Designing a minibinder against a NUDIX hydrolase

Let's begin with the surface our binder covers. The target is a NUDIX hydrolase from Gammaproteobacteria, and the site spans a patch of strands, the loops around it, and a helix near the end of the chain that displays both leucines and glutamates.

Here is the target's sequence: MKYCSQCSALLTRIIPEGDNRLRDVCPECSTIFYQNPKIVAGTLPVYKTNEGNQVLLCKRAIEPRKGYWTLPAGFMENGESTEQAALRETREEANADVLLEQPISMLSIPHIDQVHLFYLAIMNQPEFSSGEESLDVQLFSEDNIPWDNIAFSTVAKTLRYYFKHQRDEHQLKQCLSGTIELSESLRKLEEQEKLKLSSES

And here is the starting binder, a helical protein of 76 residues: SKEKEFEELIEKFKDNPELKKHLVLIFLMIKKGKSTREEIEDSYNEYLQYGADVSQEEISLIIEVVQEYMDENGYR

Every structure and outcome I describe is computed, and none has been tested by experiment.

In the starting model, the binder's second helix lies against the target's helix, at Leu186, Leu189, Glu190 and Glu193. Its third and fourth helices meet the target loop running from Ile62 to Arg65, and the loop between them reaches the target's strands. A script chooses the swaps, and each variant is built from the best design so far, which I'll call the incumbent, and compared with it. Swaps are always in the binder.

We start by changing leucine 28 to tyrosine and asparagine 45 to arginine. The leucine rests on the target's Leu189 and Glu193, the asparagine on its Pro64 and Arg65. So, this variant versus the starting design: it is predicted to bind more weakly. No reliable arrangement of the complex emerges. An arginine beside the target's Arg65 might be repelled, or the tyrosine might crowd the helix, but I can't separate the two. We keep neither.

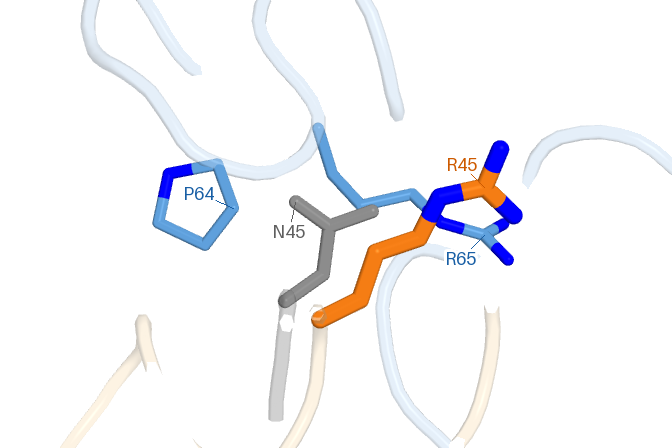
Asparagine 45 to arginine is shown beside the target's Pro64 and Arg65, with the old side chain gray, the new one orange and target residues blue, as in all the close-ups. Each close-up shows one of several predicted models, with close polar atoms joined by dashes; some don't hold up in repeat predictions, and the text doesn't count them.

Next comes glutamate 18 to valine, in the second helix, where the glutamate only grazes the target's Gln35. By prediction, this swap likely favors complex formation, and the variant becomes the incumbent. The valine brushes the target's His111 and Asp113. Elsewhere, the binder's His22 settles against that histidine, and its Lys21 trades an unfavorable neighbor, the target's Lys194, for a salt bridge with Glu190. Perhaps removing a negative charge near Asp113 lets the whole helix sit better.

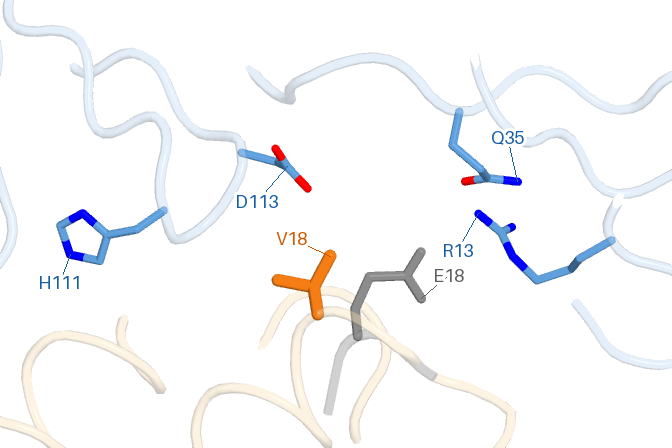
Glutamate 18 to valine is shown with the target's Arg13, Gln35, His111 and Asp113.

Now take tyrosine 47 to alanine, in the third helix. The tyrosine leans on the target's Ile112. If I had to sum up the prediction in a word, it'd be better, and by a wide margin, so the alanine stays. It hardly reaches Ile112, but the binder's Val18 now packs there, and the hydrogen bond from its His22 moves from the backbone of the target's His111 to the side chain. My reading is that the bulky ring keeps this target loop from nestling in.

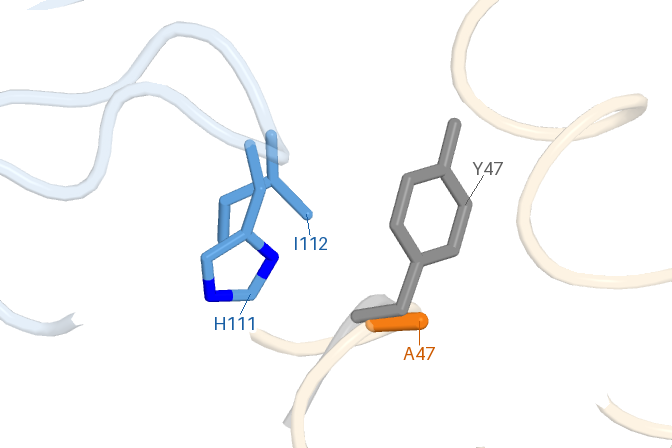
Tyrosine 47 to alanine is shown beside the target's His111 and Ile112.

What about valine 18 to lysine? The valine, as we just saw, sits against the target's Ile112. This variant is predicted to bind the target far worse, and valine stays. The lysine does form a salt bridge with the target's Asp113 and a hydrogen bond to the backbone of Pro110, but it gives up Ile112. Since valine beats both glutamate and lysine, this spot seems to prefer a compact nonpolar group to either charge.

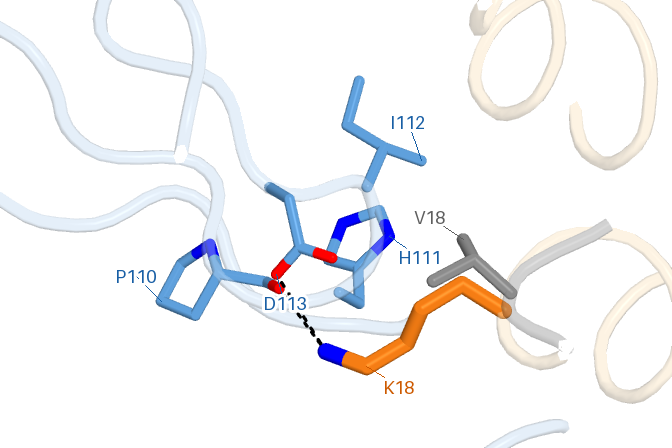
Valine 18 to lysine is shown along the target loop from Pro110 to Asp113.

We move to the binder's loop and change tyrosine 50 to glycine. The ring sits among the target's Val40, Ala73, Gly74, Phe75, His116 and Phe152. Taken on its own, this swap appears to strongly disfavor binding in the model, so we drop it. The binder can no longer be placed with confidence. Glycine would leave that largely nonpolar pocket empty and make the loop floppier, either of which could be costly.

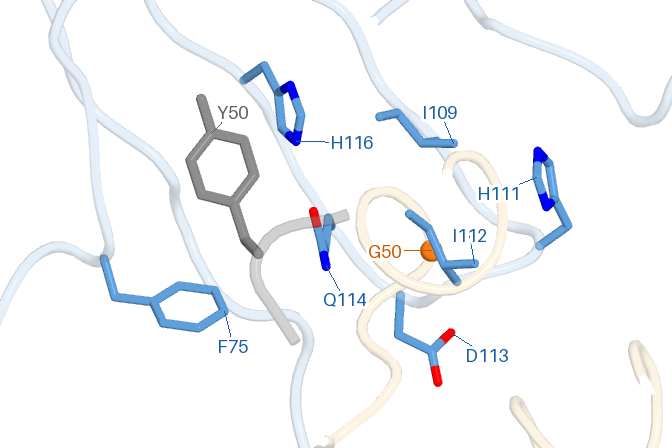
Tyrosine 50 to glycine is overlaid on the incumbent's pose, near target residues including Phe75, Ile109 and His116.

Then we have glutamine 56 to phenylalanine, in the fourth helix. The glutamine lies against the target's Ile62 and hydrogen-bonds to the backbone of Glu63. So, the phenylalanine variant versus the incumbent: its computed binding is far weaker, and we set it aside. There is no trustworthy pose to inspect, but a phenyl ring cannot make that hydrogen bond, and it may also be too large here.

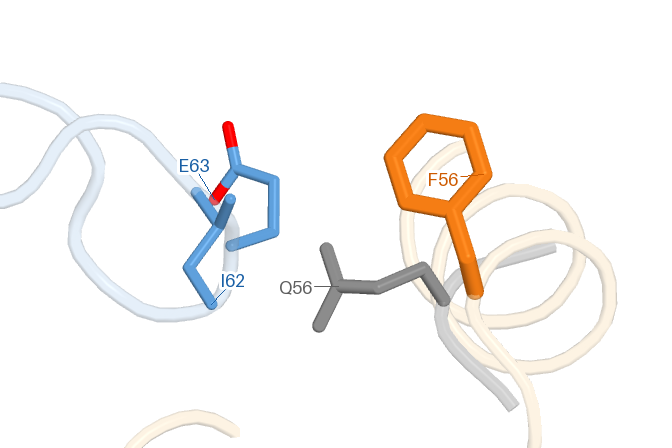
Glutamine 56 to phenylalanine is overlaid on the incumbent's pose beside the target's Ile62 and Glu63.

Here is a pair, valine 18 to tyrosine and leucine 48 to methionine. The valine touches the target's Ile112, and the leucine, in the third helix, touches its Pro64. Together they likely disfavor complex formation, with a large predicted loss, and the incumbent stands. The docking becomes uncertain. A large ring at 18 may crowd the target loop, though the more flexible methionine could also be responsible.

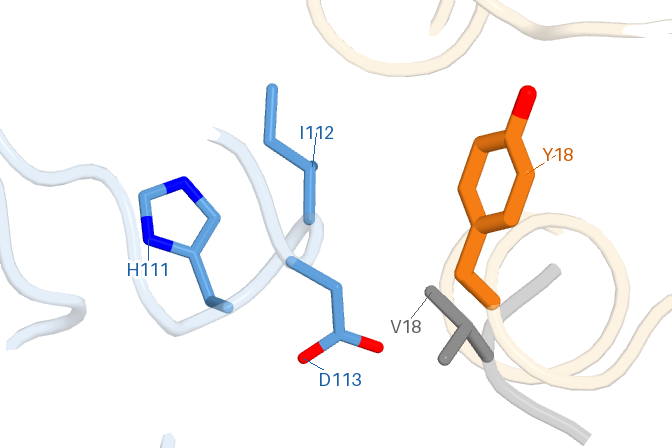
Valine 18 to tyrosine is shown with the target's His111, Ile112 and Asp113.

Along the third helix, we now change aspartate 42 to alanine and glutamate 46 to lysine. The aspartate forms a salt bridge with the target's Arg65, and the glutamate hydrogen-bonds to the side chain and backbone of its Ser153. In a word, the prediction is worse, and greatly so. We keep both acids. No dependable pose comes back, so I can only suggest that losing the salt bridge, reversing the charge at 46, or both, unsettles this helix's fit.

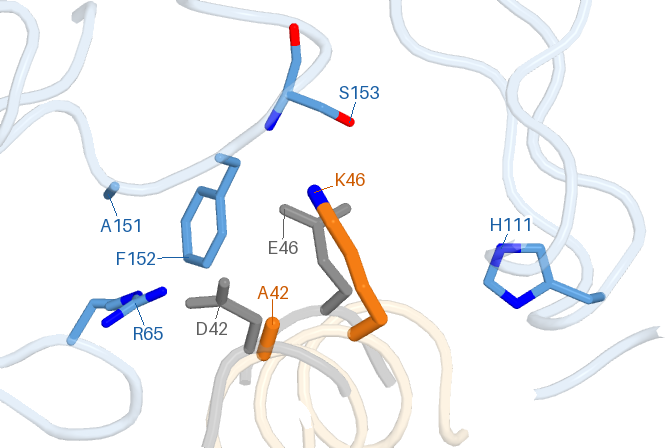
Aspartate 42 to alanine and glutamate 46 to lysine are overlaid on the incumbent's pose, near target residues including Arg65, Phe152 and Ser153.

Consider leucine 28 to valine with leucine 48 to tyrosine. The first leucine meets the target's Leu189 and Glu193, the second its Pro64. This variant is expected to bind the target much worse, and both leucines remain. The tyrosine still lies on Pro64, but the valine makes no lasting contact. Despite some gains elsewhere, the binder's Lys21 loses its salt bridge and its His22 lets go of the target's His111. Valine may be too short to hold the second helix in place, or the tyrosine may shift the binder.

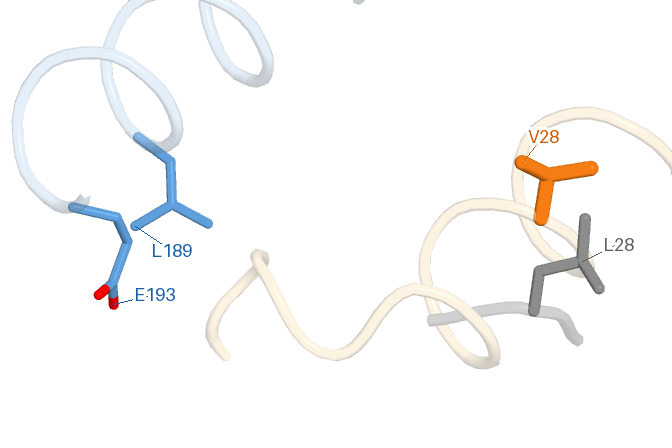
Leucine 28 to valine is shown opposite the target's Leu189 and Glu193.

Back in the loop, we try tyrosine 50 to aspartate, replacing the ring that sits by the target's Val40, Phe75 and His116. On its own, this swap appears to disfavor predicted binding heavily, and it is not kept. The model finds no convincing placement. Burying a small charged group among nonpolar side chains would mean stripping away its water for little in return.

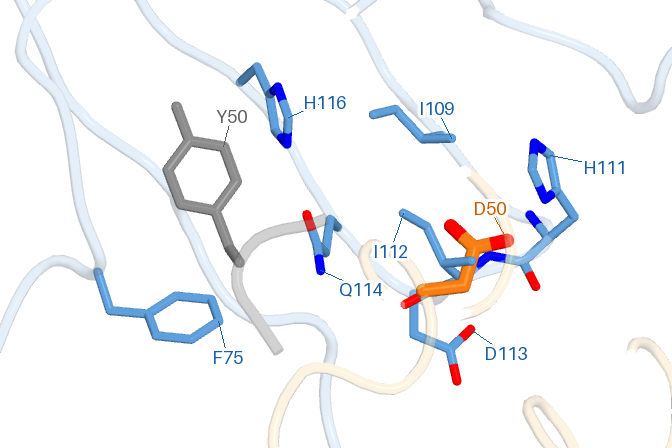
Tyrosine 50 to aspartate is overlaid on the incumbent's pose, near target residues including Phe75, Gln114 and His116.

Now we combine tyrosine 50 to phenylalanine with glutamine 56 to threonine. The tyrosine occupies that same pocket, and the glutamine holds the target's Ile62 and Glu63. So, this pair versus the incumbent: predicted binding is far weaker, and we carry neither forward. The pose is again unresolved. Phenylalanine lacks only the hydroxyl, which might matter, but threonine's shorter reach could explain the loss just as well.

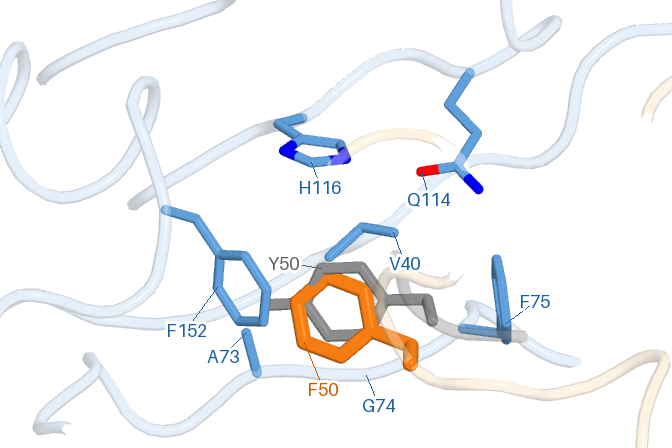
Tyrosine 50 to phenylalanine is shown among target residues including Val40, Phe75, His116 and Phe152.

The next variant changes lysine 21 to asparagine and glutamine 56 to asparagine. The lysine pairs with the target's Glu190, while the glutamine bonds to the backbone of its Glu63. The computation says these swaps likely disfavor complex formation, and strongly, so the incumbent holds. We get no firm picture of the complex. Asparagine has no charge to offer at 21 and is a carbon shorter at 56, and either could be the cause.

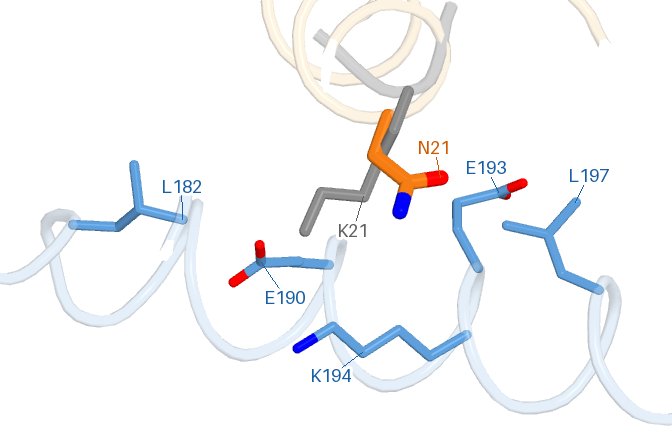
Lysine 21 to asparagine is shown near target residues including Glu190, Glu193 and Lys194.

Let's turn to methionine 29 to leucine with serine 60 to asparagine. The methionine, in the second helix, touches the target's Leu186, and the serine, in the fourth, has no consistent partner. My one word for this prediction is better, and both swaps enter the incumbent. The leucine contacts the target's Leu186 and Leu189, while the asparagine just skims its Glu63. The binder's Glu39 gains a hydrogen bond to the target's Ser185, and its Glu46 loses those to Ser153. I suspect snugger packing among the leucines, though neither swap is tested alone.

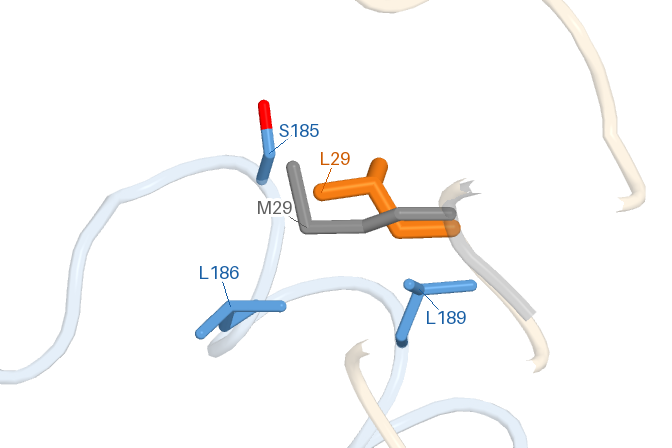
Methionine 29 to leucine is shown against the target's Ser185, Leu186 and Leu189.

Next is serine 43 to aspartate, in the third helix, where the serine lightly touches the target's Ser183 and Leu186. This variant is modelled as binding the target worse, so serine stays. Yet the aspartate hydrogen-bonds to Ser183 and rests on Leu186, and the binder's Glu46 regains the target's Ser153. The contacts don't explain the result, though partly burying a charge may carry a cost.

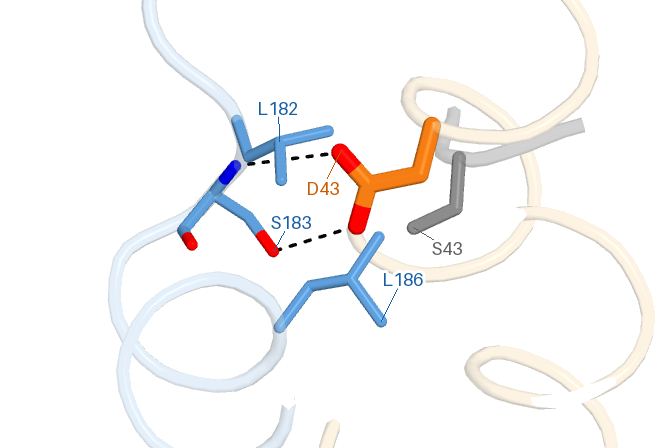
Serine 43 to aspartate is shown with the target's Leu182, Ser183 and Leu186.

How about asparagine 45 to tyrosine? The asparagine lies along the target's Pro64 and Arg65. Taken alone, the swap appears to disfavor binding in the prediction, and we leave it behind. The tyrosine keeps the same partners, and the binder's Glu46 again recovers the target's Ser153. However, the binder's Leu25 parts from the target's Leu186, and its Glu39 from Ser185. The larger ring may ease the binder away from the target's helix.

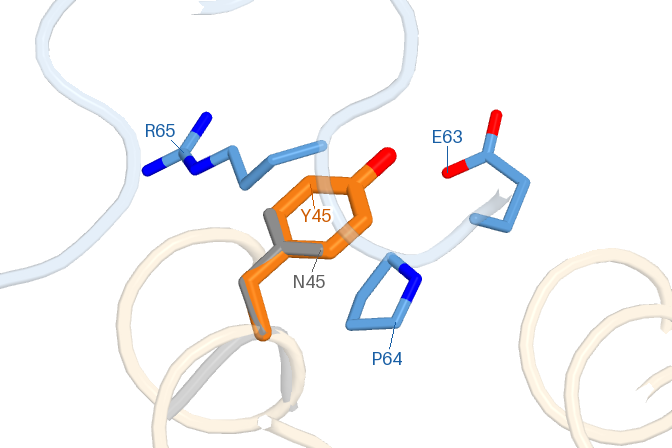
Asparagine 45 to tyrosine is shown beside the target's Glu63, Pro64 and Arg65.

Now we change leucine 29 to glutamate, where the leucine sits against the target's Leu186 and Leu189. So, the glutamate variant versus the incumbent: it is predicted to bind more weakly, and leucine stays. The glutamate touches the same leucines and hydrogen-bonds to the target's Ser185, but the binder's Glu39 loses that serine and its Leu25 loses Leu186. A charge is probably a poor match for this oily patch.

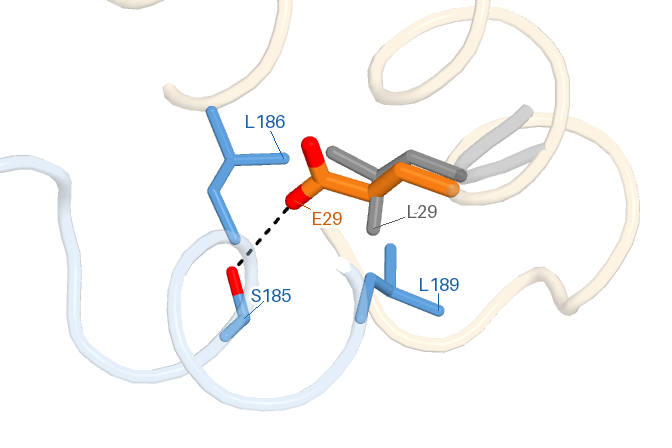
Leucine 29 to glutamate is shown with the target's Ser185, Leu186 and Leu189.

The best design overall therefore carries glutamate 18 to valine, tyrosine 47 to alanine, methionine 29 to leucine and serine 60 to asparagine. Its interface is confidently modelled, and it is predicted to bind far better than the start.

Here is its sequence: SKEKEFEELIEKFKDNPVLKKHLVLIFLLIKKGKSTREEIEDSYNEALQYGADVSQEEINLIIEVVQEYMDENGYR

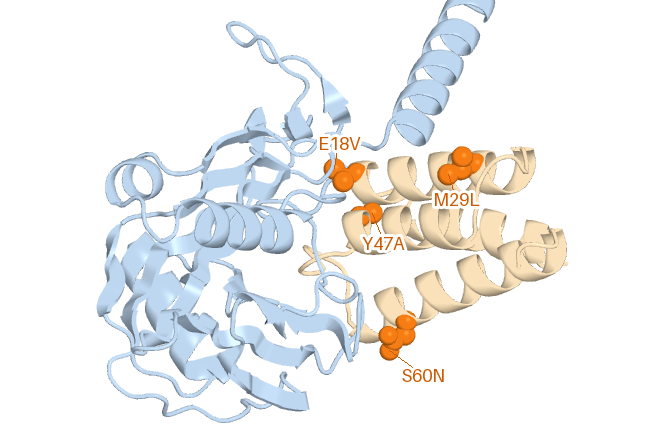
The whole final complex is shown with the target pale blue, the binder pale orange and the side chains that differ from the start as orange spheres.

So what does this target want from a binder? The predictions favor tyrosine at binder position 50, filling the pocket by the target's Phe75, where glycine and aspartate both fare far worse. Beside the target's Ile112, they favor modest nonpolar side chains, valine at 18 and alanine at 47. Along the target's helix, the favored design presents leucines at 25, 28 and 29, with lysine at 21 pairing with Glu190. At the target loop from Ile62 to Arg65, it keeps glutamine at 56 to reach the backbone, asparagine at 45, leucine at 48 and aspartate at 42. The evidence for 21, 28, 42 and 48 comes only from paired swaps, and that for 25 only from contacts.

The predictions argue against bulky rings at 45, 47 and 56, and against charge at 18 or an acid at 29 or 43. At those last three positions a charged side chain makes a new hydrogen bond or salt bridge and the design still fares worse, so weigh each new polar contact against the packing it may disturb and the water it must shed.